# Shaping a nanobody against a viral tail protein

The starting design is a 112-residue nanobody, modelled against the strands and neighbouring loops of a tail protein from a viral metagenome. Every structure and effect here comes from computational prediction of the interface, with nothing measured.

Target sequence: MATYQIGETVICSITVKDSDGALQNAATSMNVAISRYFPAASIIVAGTTAMTGGGSAGAYSYDFASAGNIAGKYRITYTAVDGTRTTIQDDEFELD

Starting nanobody: EVQLVESGGGLVQAGGSLRLSCVASGIELSENIFAWYRQPPGNERDWVATIAVNGATYADSVKGRFTVSRDNAKNTLYLQMNSLEPEDTATYYCWDILLRIWGQGTLVTVSS

Structure prediction before any mutation:
């Protein structure tokens, strides 16, 4: 789990492939959320937030500006929708 | 404090319909991602459906019969259940995916 100082930009990134094994993904959507789970539960970046990228490399990113947030433990949630399929993967970081 | 409260469960005859509600408090529904699960008597919780940003996905056993939706103004998630079968008898739970919070559940009993 990476640790950042409040005010740093946390780069949230993920790479996806389609079900046919191609590097480029034709996902219907790719979204990110950031929630704090410690010391208290809160949604920080709404789950409807679209990520930047896709296309040729299937790489997606979101820059999270952490200024204005409190120290604690945070979860990044990636949600991909591709037709009738939803894929969810998460990551975590800490702010000091 | 974040809470999820399900309602709308009850006794219904096979072939009938019910709509379940899940009212969220302490969070905005529009900022979150949710799922419905069900627990048949004496069994484990089974995934039913997920409602995400740009669509919903469903378990094969409920496709074409169940539909999820949300009403952001009422902070409420819905599960519309049509063509109910006795095998749909279960306690139905909503699940907050981002915050990992369960509701208390609502019992649905489908009689033949």
């Amino acid at each position: 789990m990476a640790t950042y100082q409040i005010g740093e930009t946390v780069i949230c990134s993920i790479t996806v492939k389609d079900s046919d094994g191609a590097l480029q993904n034709a996902a219907t959507s790719m979204n990110v959320a950031i929630s704090r789970y410690f010391p208290a539960a809160s949604i920080i970046v709404a789950g409807t937030t679209a990520m930047t990228g896709g296309g040729s490399a299937g790489a997606y990113s979101y820059d999270f500006a952490s200024a204005g947030n409190i120290a604690g433990k945070y979860r990044i949630t990636y949600t991909a929708v591709d037709g009738t399929r939803t894929t969810i993967q998460d990551d975590e970081f800490e702010l000091d | 404090e974040v809470q999820l409260v399900e309602s709308g469960g009850g006794l219904v005859q096979a072939g009938g319909s019910l709509r379940l509600s899940c009212v969220a408090s302490g969070i905005e529904l529009s900022e979150n991602i949710f799922a419905w699960y069900r627990q048949p008597p004496g069994n484990e919780r089974d995934w039913v459906a997920t409602i995400a940003v740009n669509g919903a996905t469903y378990a094969d056993s409920v496709k074409g019969r169940f539909t999820v939706s949300r009403d952001n103004a009422k902070n409420t998630l819905y599960l519309q259940m049509n063509s109910l079968e006795p095998e749909d008898t279960a306690t139905y739970y909503c699940w907050d995916i981002l915050l990992r919070i369960w509701g208390q559940g609502t019992l649905v009993t489908v009689s033949s």

Numbering runs sequentially along each chain, with no antibody scheme. In the nanobody's CDR1 loop, E31 rests on target A46 and forms a backbone hydrogen bond with target G47, while N32 meets target I43 and I33 meets target T79. In CDR2, V53 touches target T48, N54 hydrogen bonds to target S29, and T57 lies along target T84, R85 and T86.

In CDR3, I97 sits against target I88, L98 covers target A33 and T77, and L99 spans target A41, S42 and I43. R100 forms a salt bridge with target D90 and lies against target R75.

Mutations always refer to the nanobody. Each design is compared with the parent, the best design so far.

## E28A+V53G

Q: Imagine a nanobody that differs from the parent only by E28A+V53G. How does its predicted affinity compare?

A: It is roughly unchanged, and the parent stays. Position 28 has no steady target contact with either residue. In CDR2, glycine gives up most of valine's contact with target T48, which suggests that this contact contributes little.

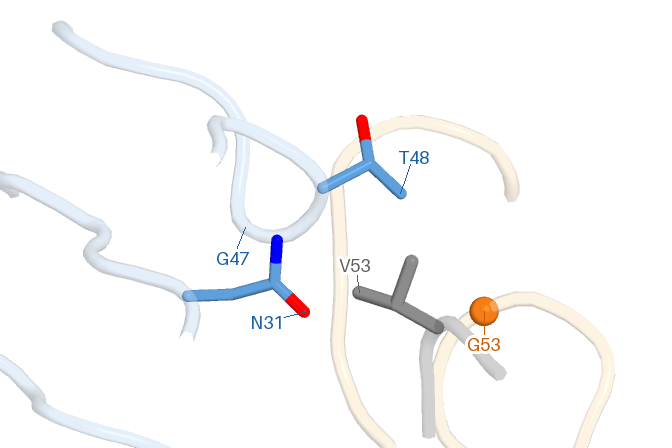
V53G near target N31, G47 and T48, with the old side chain gray, the new one orange and target residues blue. The close-ups each come from a single predicted structure, whose polar contacts are dashed; the description keeps to bonds found in a majority of the models.

## I33H

Q: Does I33H impair predicted binding?

A: No, it is preserved, though with no gain the parent stays. Histidine keeps isoleucine's contact with target T79, adds a hydrogen bond to it and reaches target G47. Nanobody N54 also picks up target V81. The cost of burying a polar ring may offset these additions.

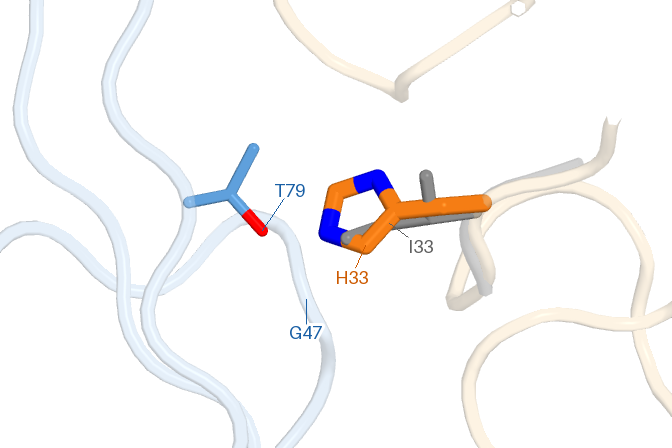
I33H beside target G47 and T79.

## I97F

Q: Would I97F make the nanobody better or worse at binding in the model?

A: Worse, so I97 stays. Both side chains lie against target I88, so the contacts do not explain the drop. A flat aromatic ring may fit this spot less well than a branched aliphatic chain.

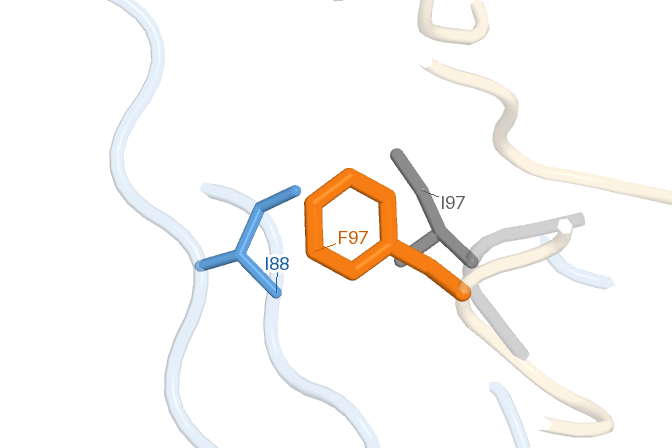
I97F against target I88.

## N32S+L98I

Q: Suppose the parent carries N32S+L98I. Where does its predicted affinity fall?

A: Higher, and this design becomes the parent. Serine only grazes target I43, which asparagine rested on. Meanwhile I98 keeps leucine's contacts with target A33 and T77 and reaches I43 itself. Nanobody T57 stops packing against target T86. Isoleucine may suit this largely nonpolar patch better, but neither mutation can be credited alone.

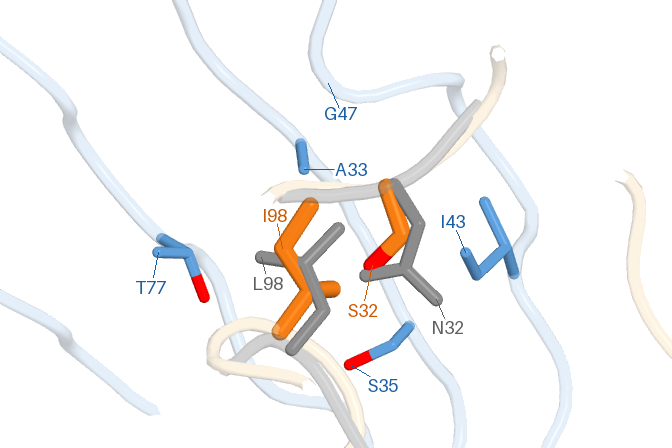
N32S+L98I with target A33, S35, I43, G47 and T77.

## S32A

Q: Is modelled binding weakened by S32A?

A: Yes, and serine is retained. Both residues merely brush target I43, so the contacts offer no explanation. The lost hydroxyl may help shape CDR1 or interact with water.

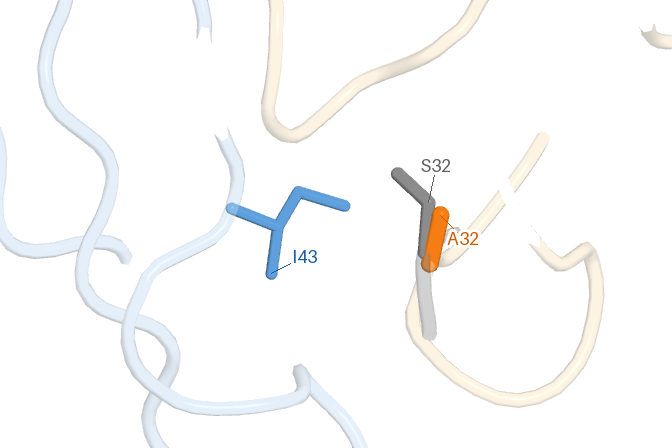
S32A near target I43.

## S32I

Q: Would S32I help or hurt predicted binding?

A: It hurts, and the parent stands. Isoleucine makes fuller contact with target I43, while nanobody T57 loses target T84. With both a small and a large nonpolar replacement falling short, position 32 seems to benefit from serine's polarity.

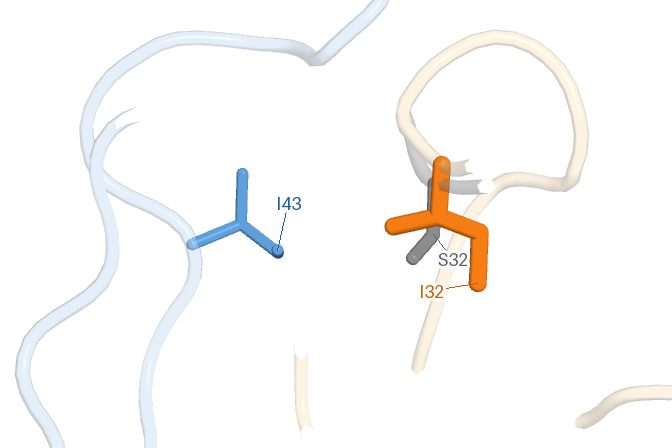
S32I near target I43.

## V53R+T57V+L99Q

Q: Picture the parent with V53R+T57V+L99Q. How does its computed affinity compare?

A: It is far lower, with no reliable pose, and the design is dropped. In the parent, V53 touches target T48, T57 meets target T84 and R85, and L99 covers target A41, S42 and I43. The mutations add a bulky charge, remove a hydroxyl and make a hydrophobic contact polar. Any of these could be responsible.

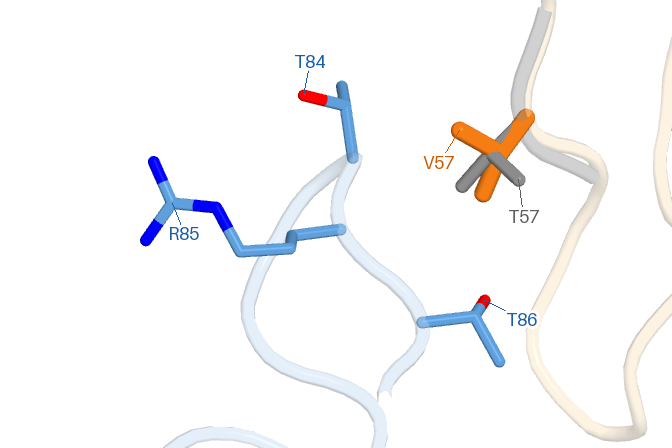
T57V, laid onto the parent's pose, with target T84, R85 and T86.

## R100H

Q: Does predicted binding suffer with R100H?

A: Not at all; it improves, giving a new parent. Arginine pairs with target D90 but brings its positive charge close to target R75. Histidine, probably mostly neutral, still lies against R75 and hydrogen bonds to D90. Relief of that repulsion plausibly outweighs the lost salt bridge. Nanobody T57 also gains a hydrogen bond to target T86.

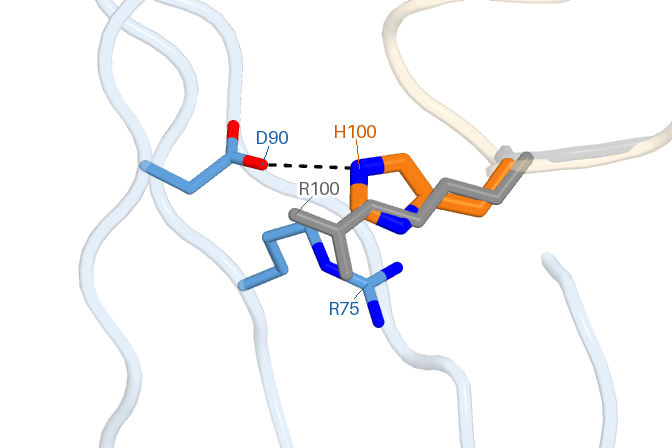
R100H with target R75 and D90.

## I98Y

Q: Would I98Y leave the nanobody better or worse at binding in the model?

A: Far worse, so I98 remains. Tyrosine keeps the contacts with target A33, I43 and T77, reaches target G47 and adds a backbone hydrogen bond to target R75. Nanobody L99 gains target A41 too. However, nanobody E31 loses its backbone bond with target G47, I33 loses target T79, and V53 loses target N31. The large ring appears to win local contacts by pushing the other loops away.

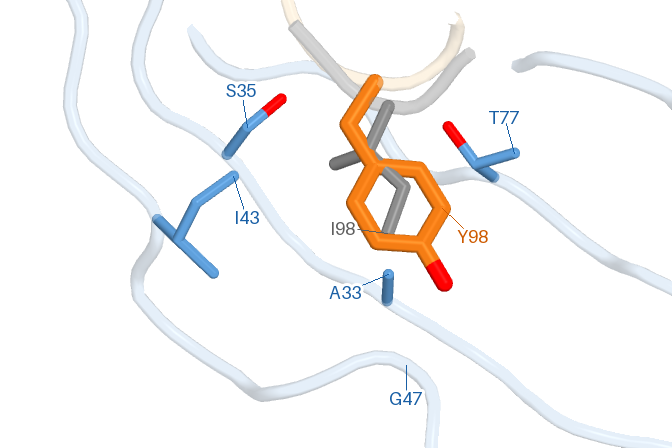
I98Y among target A33, S35, I43, G47 and T77.

## L99Y+H100E+I101L

Q: Imagine the parent with L99Y+H100E+I101L. What happens to its predicted affinity?

A: It falls sharply, the model finds no dependable placement, and the parent stays. Tyrosine replaces the leucine on target S42 and I43, and glutamate puts a negative charge where histidine bonds to target D90. Crowding and repulsion are both plausible. I101 only skims target A41, but the three effects cannot be separated.

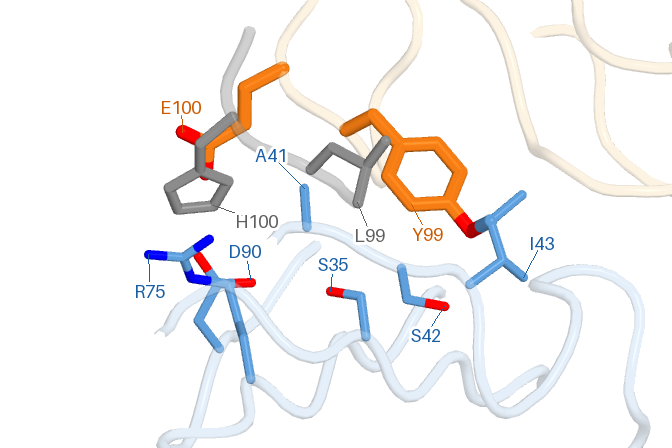
L99Y+H100E with target S35, A41, S42, I43, R75 and D90.

## I33H+A52I+V53G

Q: Is computed binding impaired by I33H+A52I+V53G?

A: No, it is enhanced, and all three are carried forward. H33 contacts target G47 and T79 and hydrogen bonds to the G47 backbone. I52 reaches target T79, where alanine had no steady contact. G53 gives up target N31 and T48, and nanobody T57 loses its hold on target T84, R85 and T86.

The interface thus shifts toward target T79. Earlier designs containing I33H or V53G were neutral, which points to A52I or the combination, though A52I is never tested alone.

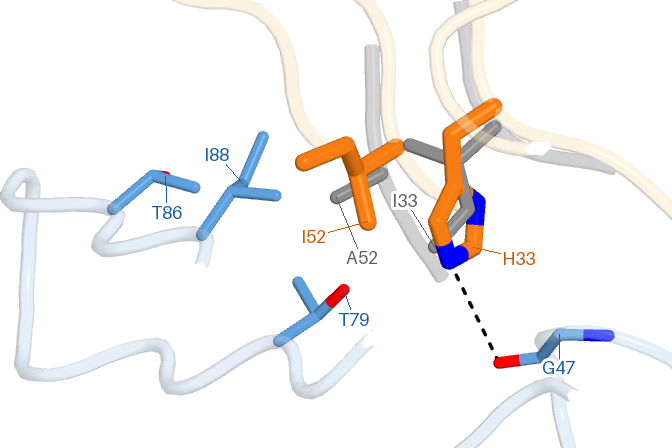
I33H+A52I with target G47, T79, T86 and I88.

## I52N

Q: Would I52N strengthen or weaken predicted binding?

A: It weakens it, so I52 is kept. Asparagine trades the packing on target T79 for a hydrogen bond to target T86. Nonpolar contact with the threonine, which offers a methyl group, seems worth more than a bond that must compete with water.

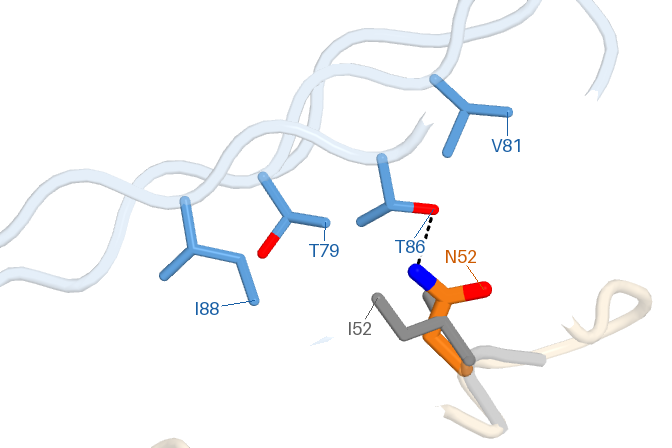
I52N near target T79, V81, T86 and I88.

## H33L+H100Y

Q: Consider the parent with H33L+H100Y. How does its modelled affinity compare?

A: It is much lower, and both histidines stay. L33 still touches target T79 but loses the contact and hydrogen bond with target G47, and nanobody I52 comes off T79. Y100 keeps the contact with target R75 and the hydrogen bond to target D90, and packs against D90 as well. The visible losses cluster around position 33, but tyrosine may share the blame.

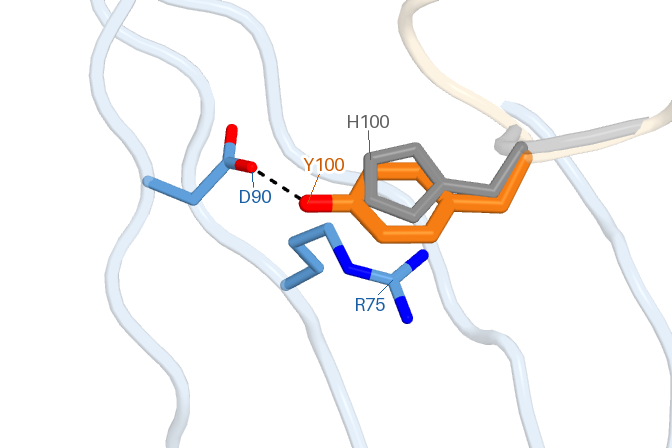
H100Y with target R75 and D90.

## E31T+T57V+L99G

Q: Does E31T+T57V+L99G damage predicted binding?

A: Yes, severely; no convincing pose emerges and the parent stands. The parent's E31 lies on target I43 and A46, whereas T57 now only grazes target T84 and T86. Glycine removes the side chain covering target S42 and I43. Disturbing two contacts around I43 at once is a possible cause.

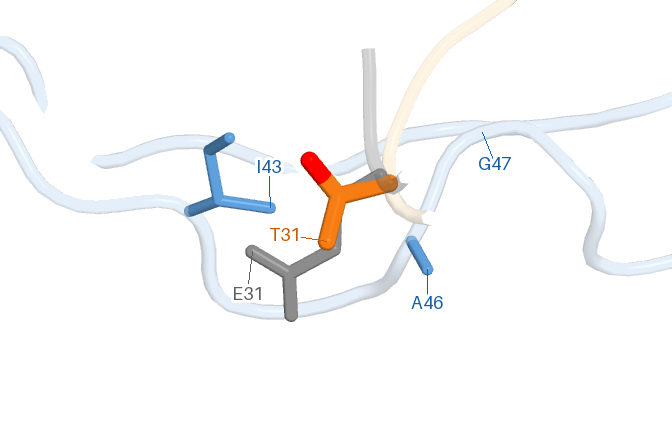
E31T with target I43, A46 and G47.

## I27P+E31P+L99N

Q: Would I27P+E31P+L99N make a better or worse binder in the model?

A: A far worse one, with no settled pose, so it is set aside. The parent's I27 brushes target I43, and E31 bonds backbone to backbone with target G47. Prolines restrict the backbone and lack an amide hydrogen, so they could distort CDR1. Asparagine also makes position 99 polar beside target I43. Their separate effects are unknown.

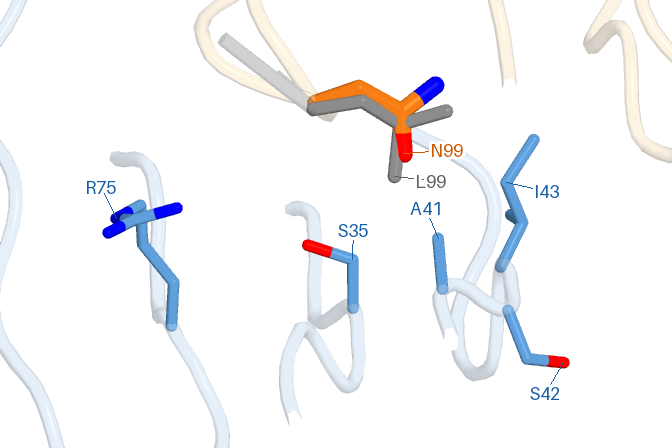
L99N with target S35, A41, S42, I43 and R75.

## I97L+I98D

Q: Suppose only I97L+I98D separates a design from the parent. How does predicted affinity compare?

A: It is far lower, the pose is uncertain, and both isoleucines remain. Leucine is a modest change opposite target I88. Aspartate puts a charge where I98 covers target A33, I43 and T77. Burying that charge is the likelier problem, although it is not isolated.

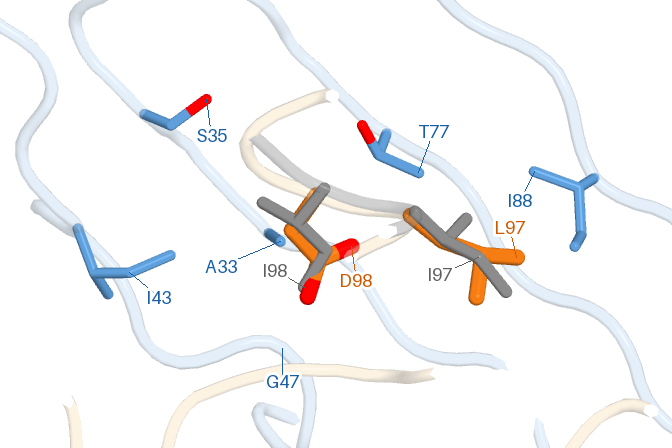
I97L+I98D with target A33, S35, I43, G47, T77 and I88.

## S32A+I101L

Q: Is predicted binding reduced by S32A+I101L?

A: Yes, and the parent is kept. Alanine skims target I43 just as serine does, while L101 loses isoleucine's faint contact with target A41. S32A was already unfavorable alone, so it may account for the drop.

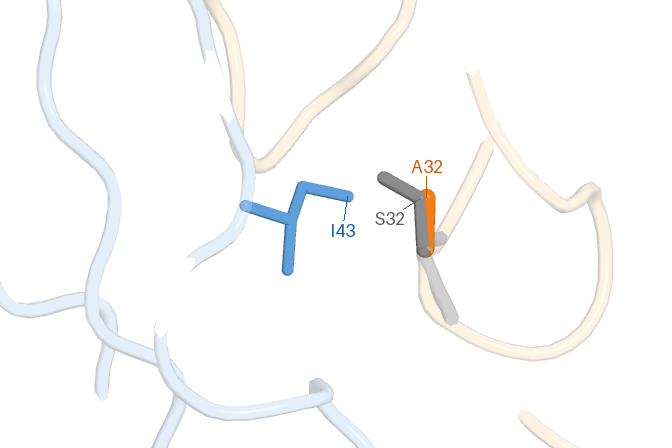
S32A beside target I43.

## S32N+T57Y+H100Y

Q: Would S32N+T57Y+H100Y improve or worsen computed binding?

A: It worsens it greatly, leaving no trustworthy pose, and the parent holds. All three side chains grow: position 32 near target I43, position 57 near target T84 and T86, and position 100 at target R75 and D90. Crowding is conceivable. Both designs containing H100Y fare badly, but each carries other mutations.

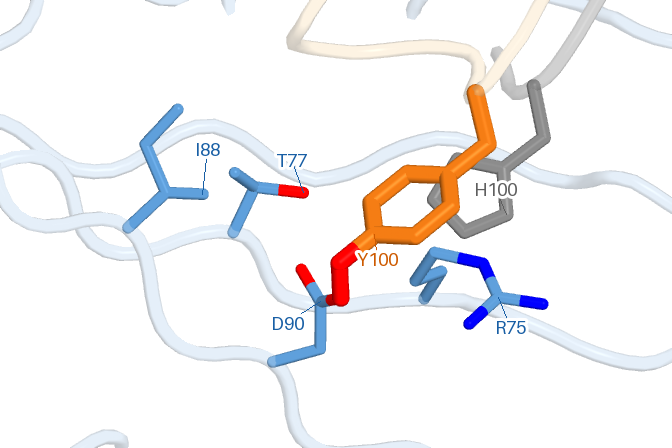
H100Y with target R75, T77, I88 and D90.

## E31D

Q: Imagine the parent with only E31D. How does its predicted affinity compare?

A: It is comparable, and E31 stays. The shorter aspartate keeps the charge, the contacts with target I43 and A46, and the backbone bond with target G47. Side-chain length seems to matter little between these two acids.

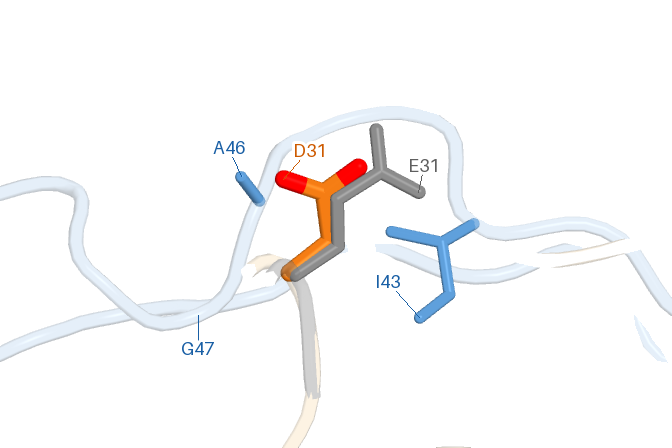
E31D with target I43, A46 and G47.

## What this target wants

The best design carries N32S+I33H+A52I+V53G+L98I+R100H. Its predicted binding is far better than that of the starting nanobody, and its interface is modelled with confidence.

Final nanobody: EVQLVESGGGLVQAGGSLRLSCVASGIELSESHFAWYRQPPGNERDWVATIIGNGATYADSVKGRFTVSRDNAKNTLYLQMNSLEPEDTATYYCWDIILHIWGQGTLVTVSS

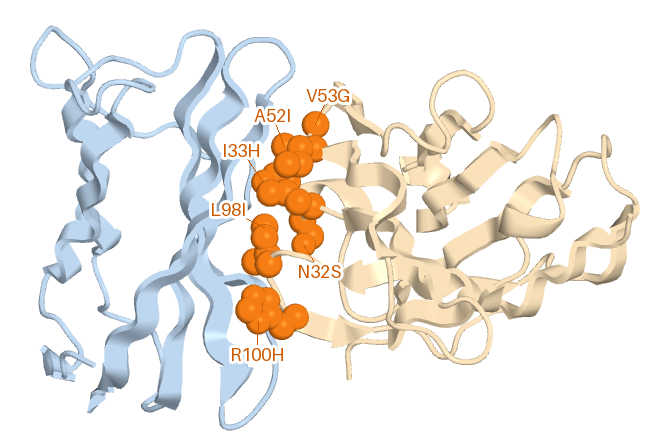
The final complex, with the target pale blue, the nanobody pale orange and side chains that differ from the start as orange spheres.

The predictions favor an aliphatic CDR3 core, with I97 on target I88, I98 on target A33, I43 and T77, and L99 on target S42 and I43. Framework V2 adds a contact with target A41. At position 100 they favor histidine, which can bond to target D90 without pressing a full positive charge against target R75.

In the other loops, they favor H33 and I52 together on target T79, with H33 and the backbone of E31 bonding to the backbone of target G47. Position 31 accepts either acid, position 32 does best with serine, and position 53 can do without a side chain.

They disfavor aromatic rings at 97 and 98, nonpolar replacements at 32 and asparagine at 52. Charge at 98 and any replacement of L99 also look risky, although those appear only alongside other mutations. Across this surface, the predictions favor a fit that keeps CDR1 and CDR3 seated together over extra contacts at any one position.